# Mutations in a nanobody against a clostridial bS18 acetyltransferase

The nanobody covers a surface of [ribosomal protein bS18]-alanine N-acetyltransferase from Clostridia that runs from a helix and the tryptophan-bearing loop before it, across several strands, to a tyrosine-containing loop near the C-terminus. All structures and outcomes described here are computed predictions, unverified by measurement.

Target sequence: MSLEIYPMELSDFQKIEPILYEKFDDFWTPNIFKGELENQNSYYFVAKNDDFIVGFAGISLCFDEATVTNIVIHKENRNLGIGSQLLEKLIQIAKQKNCTSITLEVNEKNIAAIQLYKKFHFETVGLRKQYYNHTDNAIIMTKILPKQ

Starting nanobody sequence: EVQLVESGGGLVQAGDSLRLSCTASGRTSGILFAAWFRQAPGKEREFVSVILLSRGTTDYADSVRGRFSISADSAKNTVYLQMNSLKPEDTAVYYCAVTESYTVGGLDRPESYQHWGQGTQVTVSS

A model of the two together, with the target as the first chain:
Amino acid sequence: MSLEIYPMELSDFQKIEPILYEKFDDFWTPNIFKGELENQNSYYFVAKNDDFIVGFAGISLCFDEATVTNIVIHKENRNLGIGSQLLEKLIQIAKQKNCTSITLEVNEKNIAAIQLYKKFHFETVGLRKQYYNHTDNAIIMTKILPKQ
Amino acid sequence: EVQLVESGGGLVQAGDSLRLSCTASGRTSGILFAAWFRQAPGKEREFVSVILLSRGTTDYADSVRGRFSISADSAKNTVYLQMNSLKPEDTAVYYCAVTESYTVGGLDRPESYQHWGQGTQVTVSS
Repeated sequence: MSLEIYPMELSDFQKIEPILYEKFDDFWTPNIFKGELENQNSYYFVAKNDDFIVGFAGISLCFDEATVTNIVIHKENRNLGIGSQLLEKLIQIAKQKNCTSITLEVNEKNIAAIQLYKKFHFETVGLRKQYYNHTDNAIIMTKILPKQ
Repeated sequence: EVQLVESGGGLVQAGDSLRLSCTASGRTSGILFAAWFRQAPGKEREFVSVILLSRGTTDYADSVRGRFSISADSAKNTVYLQMNSLKPEDTAVYYCAVTESYTVGGLDRPESYQHWGQGTQVTVSS
């Protein structure tokens, strides 16, 4: 796999927009997402295998706190380390922007993602009952980021 | 608990305008997205519009784009749907919904929202 991570541009989103509902889960509506790509306090990255976009992820910054807004992997490319590489990039940017924490929410049933986040030293700090599809709980996990 | 109350529905003629309101009460801090859905008799709830409250960014279903406008007044904990150039096919019960999570999935899906109002009827006569 020849996976590379780039800052996401509007042209990248335009390439995947026709297949968003078929090939990707858990994304926002197109115009909400396009608005986020233009936001000065949001940072988005795309994972490409050769010329194919296989995932994207982003964070939103508020003061010194970062929140992961999306980590979305192409359905046919899951469990190939793409999420790990995207998450590494998000943590790197949060550190570069002097954030003191990074937080995300994850479906309690997504054991693989939870294990990945624990590997990156995210810790559970909360829970939102029945938030995904009105059945599954959202687990809130936070990683503390040391200065520098 | 978040409670949502819609108002402003009614009977109007085709071509008229109507403004719906959705007022939130209870634990309203942390609401990130607010949306309108509608349900015509015998049909599933369908997405109408969504707003990201922190930035005012909006999106719309194609069937209402250019005719409907979603907005918010954070001081009043209220979200509005301005409906212009109404058509008989806009007849439905309109529901507001909110979510406190960035990662609920597709914002145009009813399953992405945890808090719902009881709805307000809009009827458009030809």

Numbering is sequential along each chain and follows no antibody scheme. Every mutation is in the binder and is made on the best design so far.

Design 1. D59S shortens a CDR2 aspartate that lies against target T29 and N31 and hydrogen-bonds to both. Our calculations indicate that it strongly disfavors complex formation relative to the starting design, and D59 stays. No reliable binding geometry emerges; serine may lack the reach and charge to hold this end of the target helix.

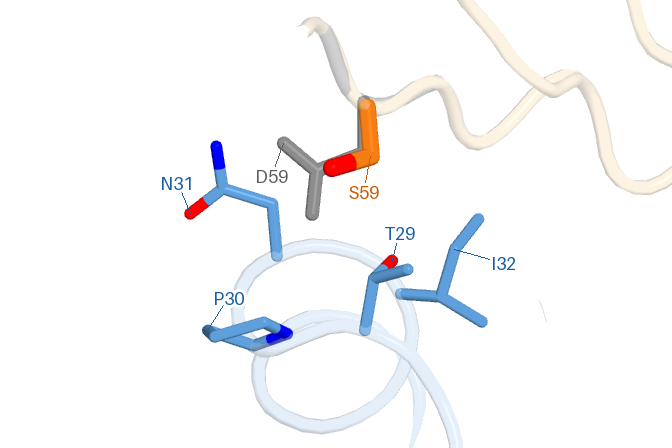
D59S overlaid on the earlier design's pose, with the old side chain gray, the new one orange and target T29, P30, N31 and I32 blue. The close-ups each come from a single predicted structure, whose polar contacts are dashed; only those that persist from model to model count as bonds in the text.

Design 2. G106R replaces a CDR3 glycine whose backbone hydrogen-bonds to that of target F27. We expect much stronger binding than for the starting design, and the mutation is carried forward. R106 keeps the backbone bond and also rests against target Y21. The gain probably comes from this contact, since arginine's flat, charged tip pairs well with aromatic rings.

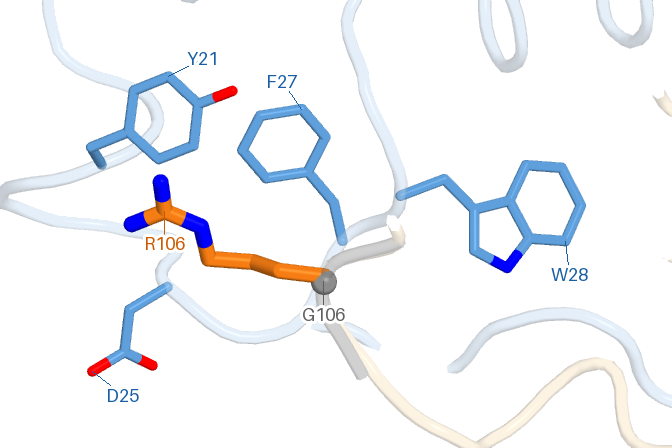
G106R with target Y21, D25, F27 and W28.

Design 3. L52R changes a CDR2 leucine that touches target E36. The variant is predicted to bind about as well as the best design so far, so L52 stays. R52 forms a salt bridge with E36, but binder F33 loses contact with target I32 and binder R106 loses its backbone bond. These losses, or the cost of stripping water from the charges, may offset the bridge.

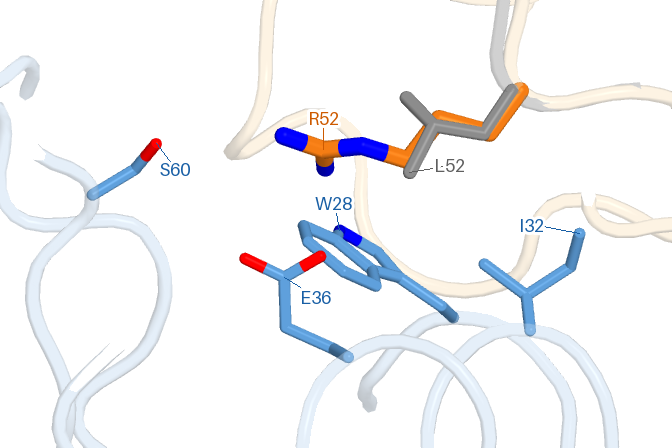
L52R with target W28, I32, E36 and S60.

Design 4. L107F enlarges a CDR3 leucine seated against target W28 and I32. The calculations indicate that it strongly disfavors the complex, and it is dropped. The nanobody cannot be placed with confidence, possibly because a rigid ring does not fit where leucine does.

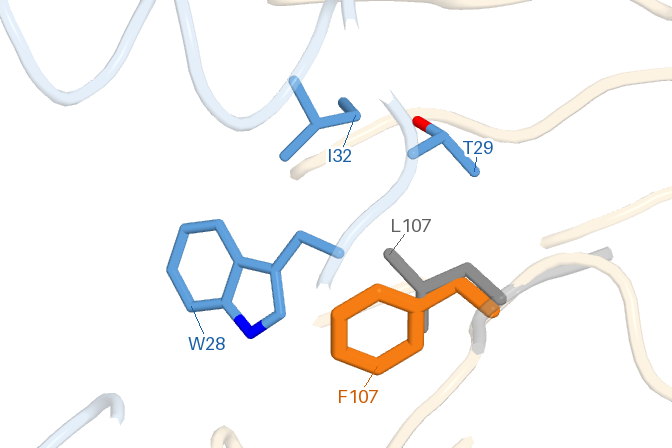
L107F with target W28, T29 and I32.

Design 5. Y113N replaces a CDR3 tyrosine that hydrogen-bonds to target H134 through its backbone. Expected binding is on par with the best design so far, which is retained. N113 makes the same bond, while contacts elsewhere are both gained and lost. The side chain appears to matter little here.

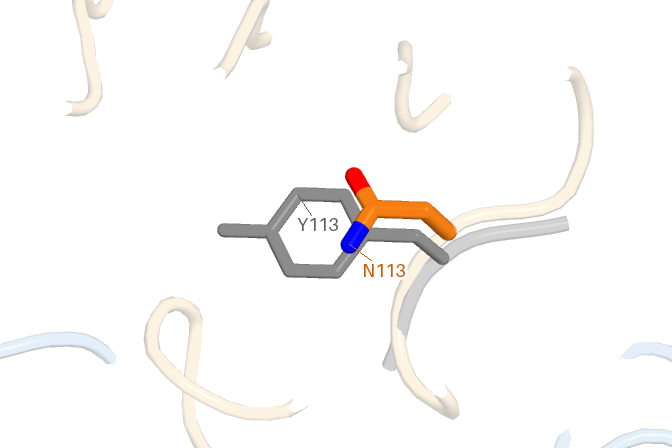
Y113N, with no target residue near enough to be drawn.

Design 6. E111N removes the charge from a CDR3 residue that touches target N133. The variant is predicted to bind about as well as the best design so far and is not kept. N111 touches target H134 instead, suggesting that this contact is adaptable and needs no acid.

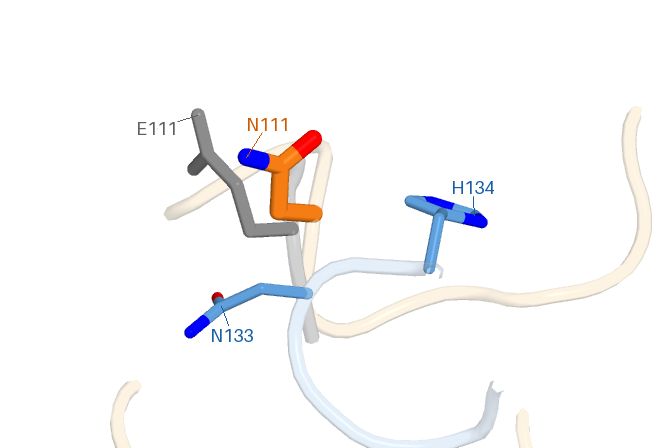
E111N with target N133 and H134.

Design 7. S101W replaces a CDR3 serine that hydrogen-bonds to target E105 and touches target Y131. It is computed to disfavor complex formation strongly and is discarded. W101 contacts target E105, R128 and A138, but hydrogen bonds from binder T103 to target Y132 and from binder Y113 to target H134 disappear. The bulky indole may push CDR3 away from this target loop.

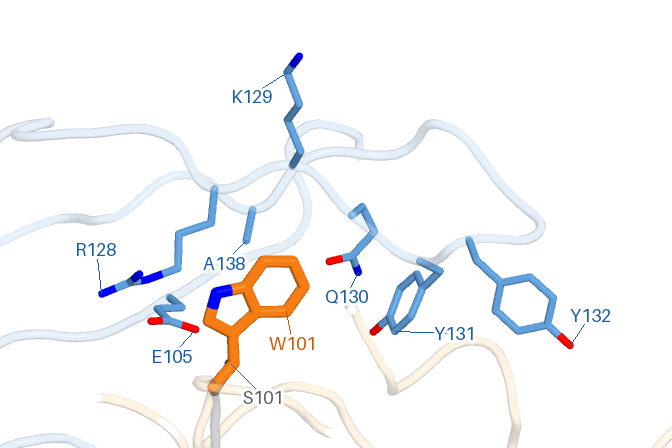
S101W with target E105, R128, Y131, Y132 and A138.

Design 8. D59Y puts an aromatic residue in place of the aspartate bonded to target T29 and N31. We expect far weaker binding than for the best design so far, and D59 remains. The model finds no dependable arrangement of the complex. Tyrosine can hydrogen-bond, but its hydroxyl probably sits too far out to replace the carboxylate.

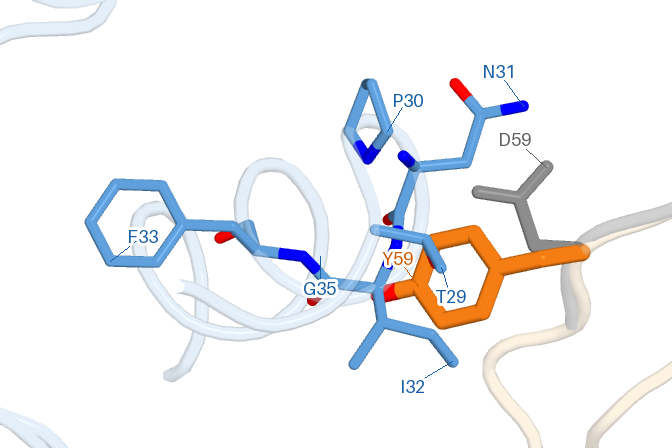
D59Y overlaid on the earlier design's pose, with target T29, P30, N31, I32 and G35.

Design 9. S101L exchanges the serine beside target E105 and Y131 for a nonpolar residue. The variant is predicted to bind more avidly than the best design so far, and S101L joins G106R. L101 gives up the serine's hydrogen bond but nestles among target E105, Y131, Y132 and A138, and the backbones of binder Y102 and T103 gain bonds to E105. Leucine seems to fill a space that serine leaves open and tryptophan overfills.

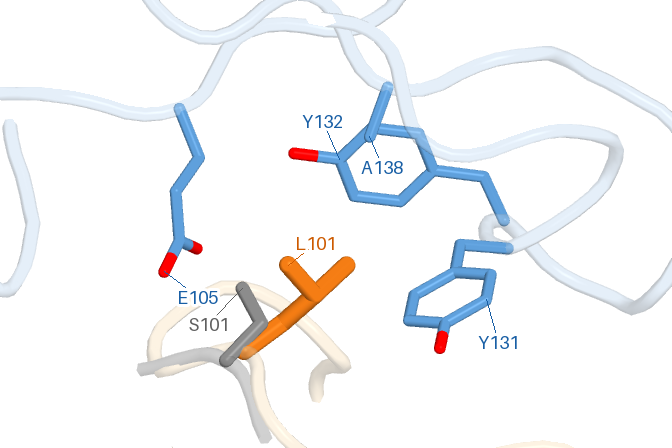
S101L with target E105, Y131, Y132 and A138.

Design 10. L52Y gives an aromatic ring to the position touching target E36. Our calculations indicate that it favors complex formation, and it is carried forward. Y52 still meets E36 and extends to target W28 and I32, while binder R55 now also lies against E36. The ring probably helps by covering nonpolar surface that neither leucine nor arginine engages from this position.

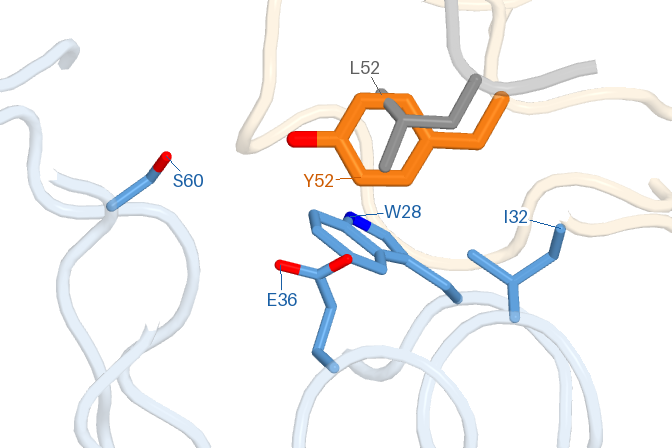
L52Y with target W28, I32, E36 and S60.

Design 11. F33Y adds a hydroxyl to the CDR1 phenylalanine resting on target W28. Binding is expected to be far weaker than for the best design so far, so F33 stays. No trustworthy pose is available to explain this, though the hydroxyl may be crowded or buried without a partner.

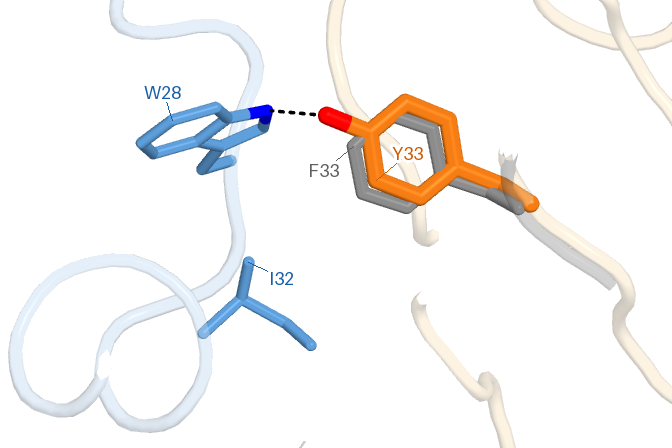
F33Y with target W28 and I32.

Design 12. L107P replaces the leucine that contacts target W28 and I32 and, at this stage, shares a backbone hydrogen bond with W28. The variant is predicted to bind much less avidly than the best design so far and is dropped. P107 touches target W28 and T29 but loses I32 and the backbone bond. Proline's short reach, constrained backbone and missing amide hydrogen are plausible causes.

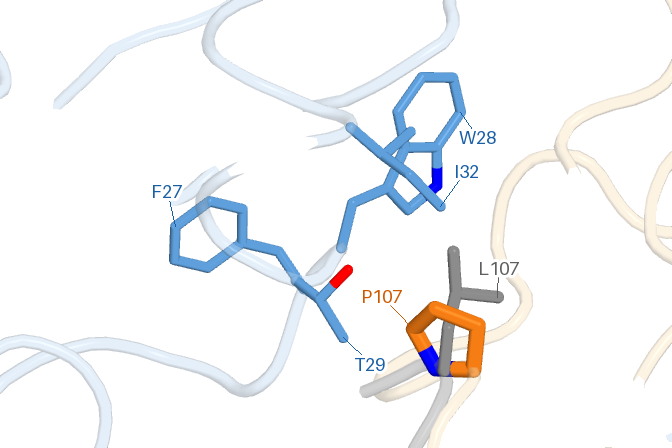
L107P with target F27, W28, T29 and I32.

Design 13. L101S restores serine where leucine contacts target E105, Y131, Y132 and A138. The calculations indicate that this disfavors the complex, and L101 is kept. S101 regains its hydrogen bond to E105 and still touches Y131, but leaves Y132 and A138, and binder T103 loses its backbone bond to E105. Filling this space again appears worth more than the serine's bond.

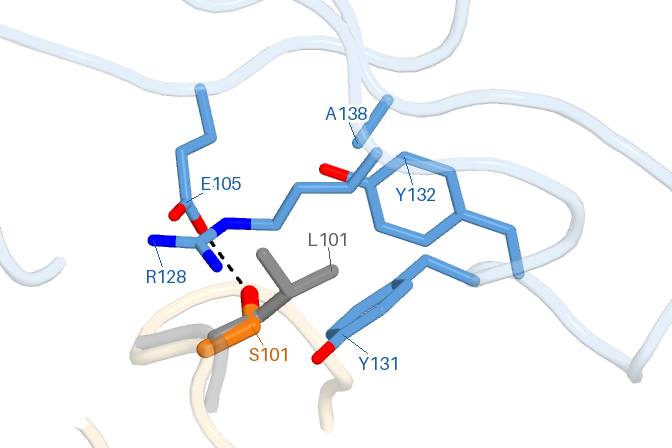
L101S with target E105, R128, Y131, Y132 and A138.

Design 14. R55K alters a CDR2 arginine that forms a salt bridge with target E36, touches target N39 and hydrogen-bonds to target S42 and S60. We expect weaker binding than for the best design so far, and R55 stays. K55 retains only the N39 contact. Charge alone seems insufficient, as lysine cannot span several partners the way a guanidinium group can.

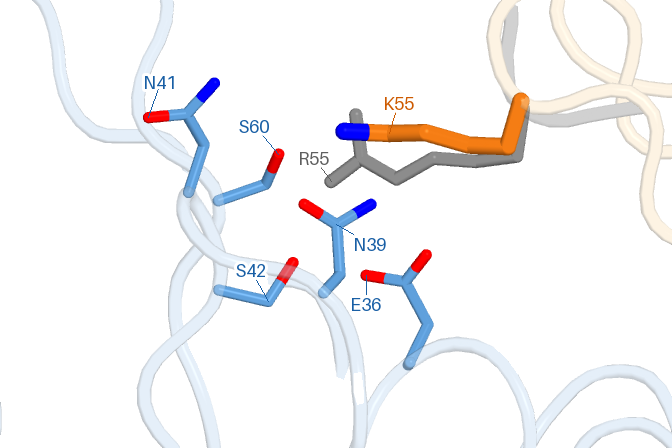
R55K with target E36, N39, N41, S42 and S60.

Design 15. D59F substitutes a nonpolar ring for the aspartate bonded to target T29 and the backbone of target N31. The variant is predicted to bind far less avidly than the best design so far and is not kept. Its placement on the target is uncertain. Together with serine and tyrosine, it points to a need for the carboxylate, a group well suited to the start of a helix.

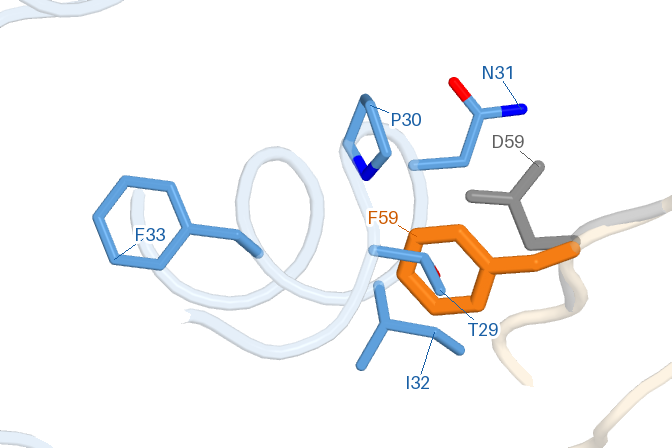
D59F overlaid on the earlier design's pose, with target T29, P30, N31 and I32.

The best design overall carries L52Y, S101L and G106R. It has a confidently modelled interface and is predicted to bind far better than the starting nanobody.

Final sequence: EVQLVESGGGLVQAGDSLRLSCTASGRTSGILFAAWFRQAPGKEREFVSVIYLSRGTTDYADSVRGRFSISADSAKNTVYLQMNSLKPEDTAVYYCAVTELYTVGRLDRPESYQHWGQGTQVTVSS

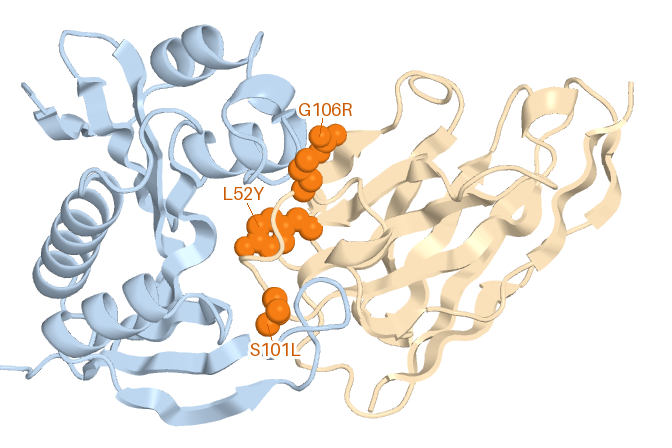
The whole final complex, with the target pale blue, the binder pale orange and the side chains from L52Y, S101L and G106R as orange spheres.

The predictions favor a binder that covers target W28 and I32 with closely fitting hydrophobic and aromatic side chains: phenylalanine at 33, tyrosine at 52 and leucine at 107. Binder Y102 and T103 also sit in the interface, although neither is varied here. Around this patch, the predictions favor aspartate at 59 for target T29 and N31, arginine at 55 for target E36, S42 and S60, and arginine at 106 against target Y21. At 101 they favor a medium-sized nonpolar residue such as leucine, beside target Y131, Y132 and A138.

Asparagine at binder 111 or 113 and arginine at 52 bring no predicted gain. The changes the predictions disfavor are loss of the carboxylate at 59, a hydroxyl at 33, lysine at 55, phenylalanine or proline at 107, and a residue at 101 as small as serine or as large as tryptophan.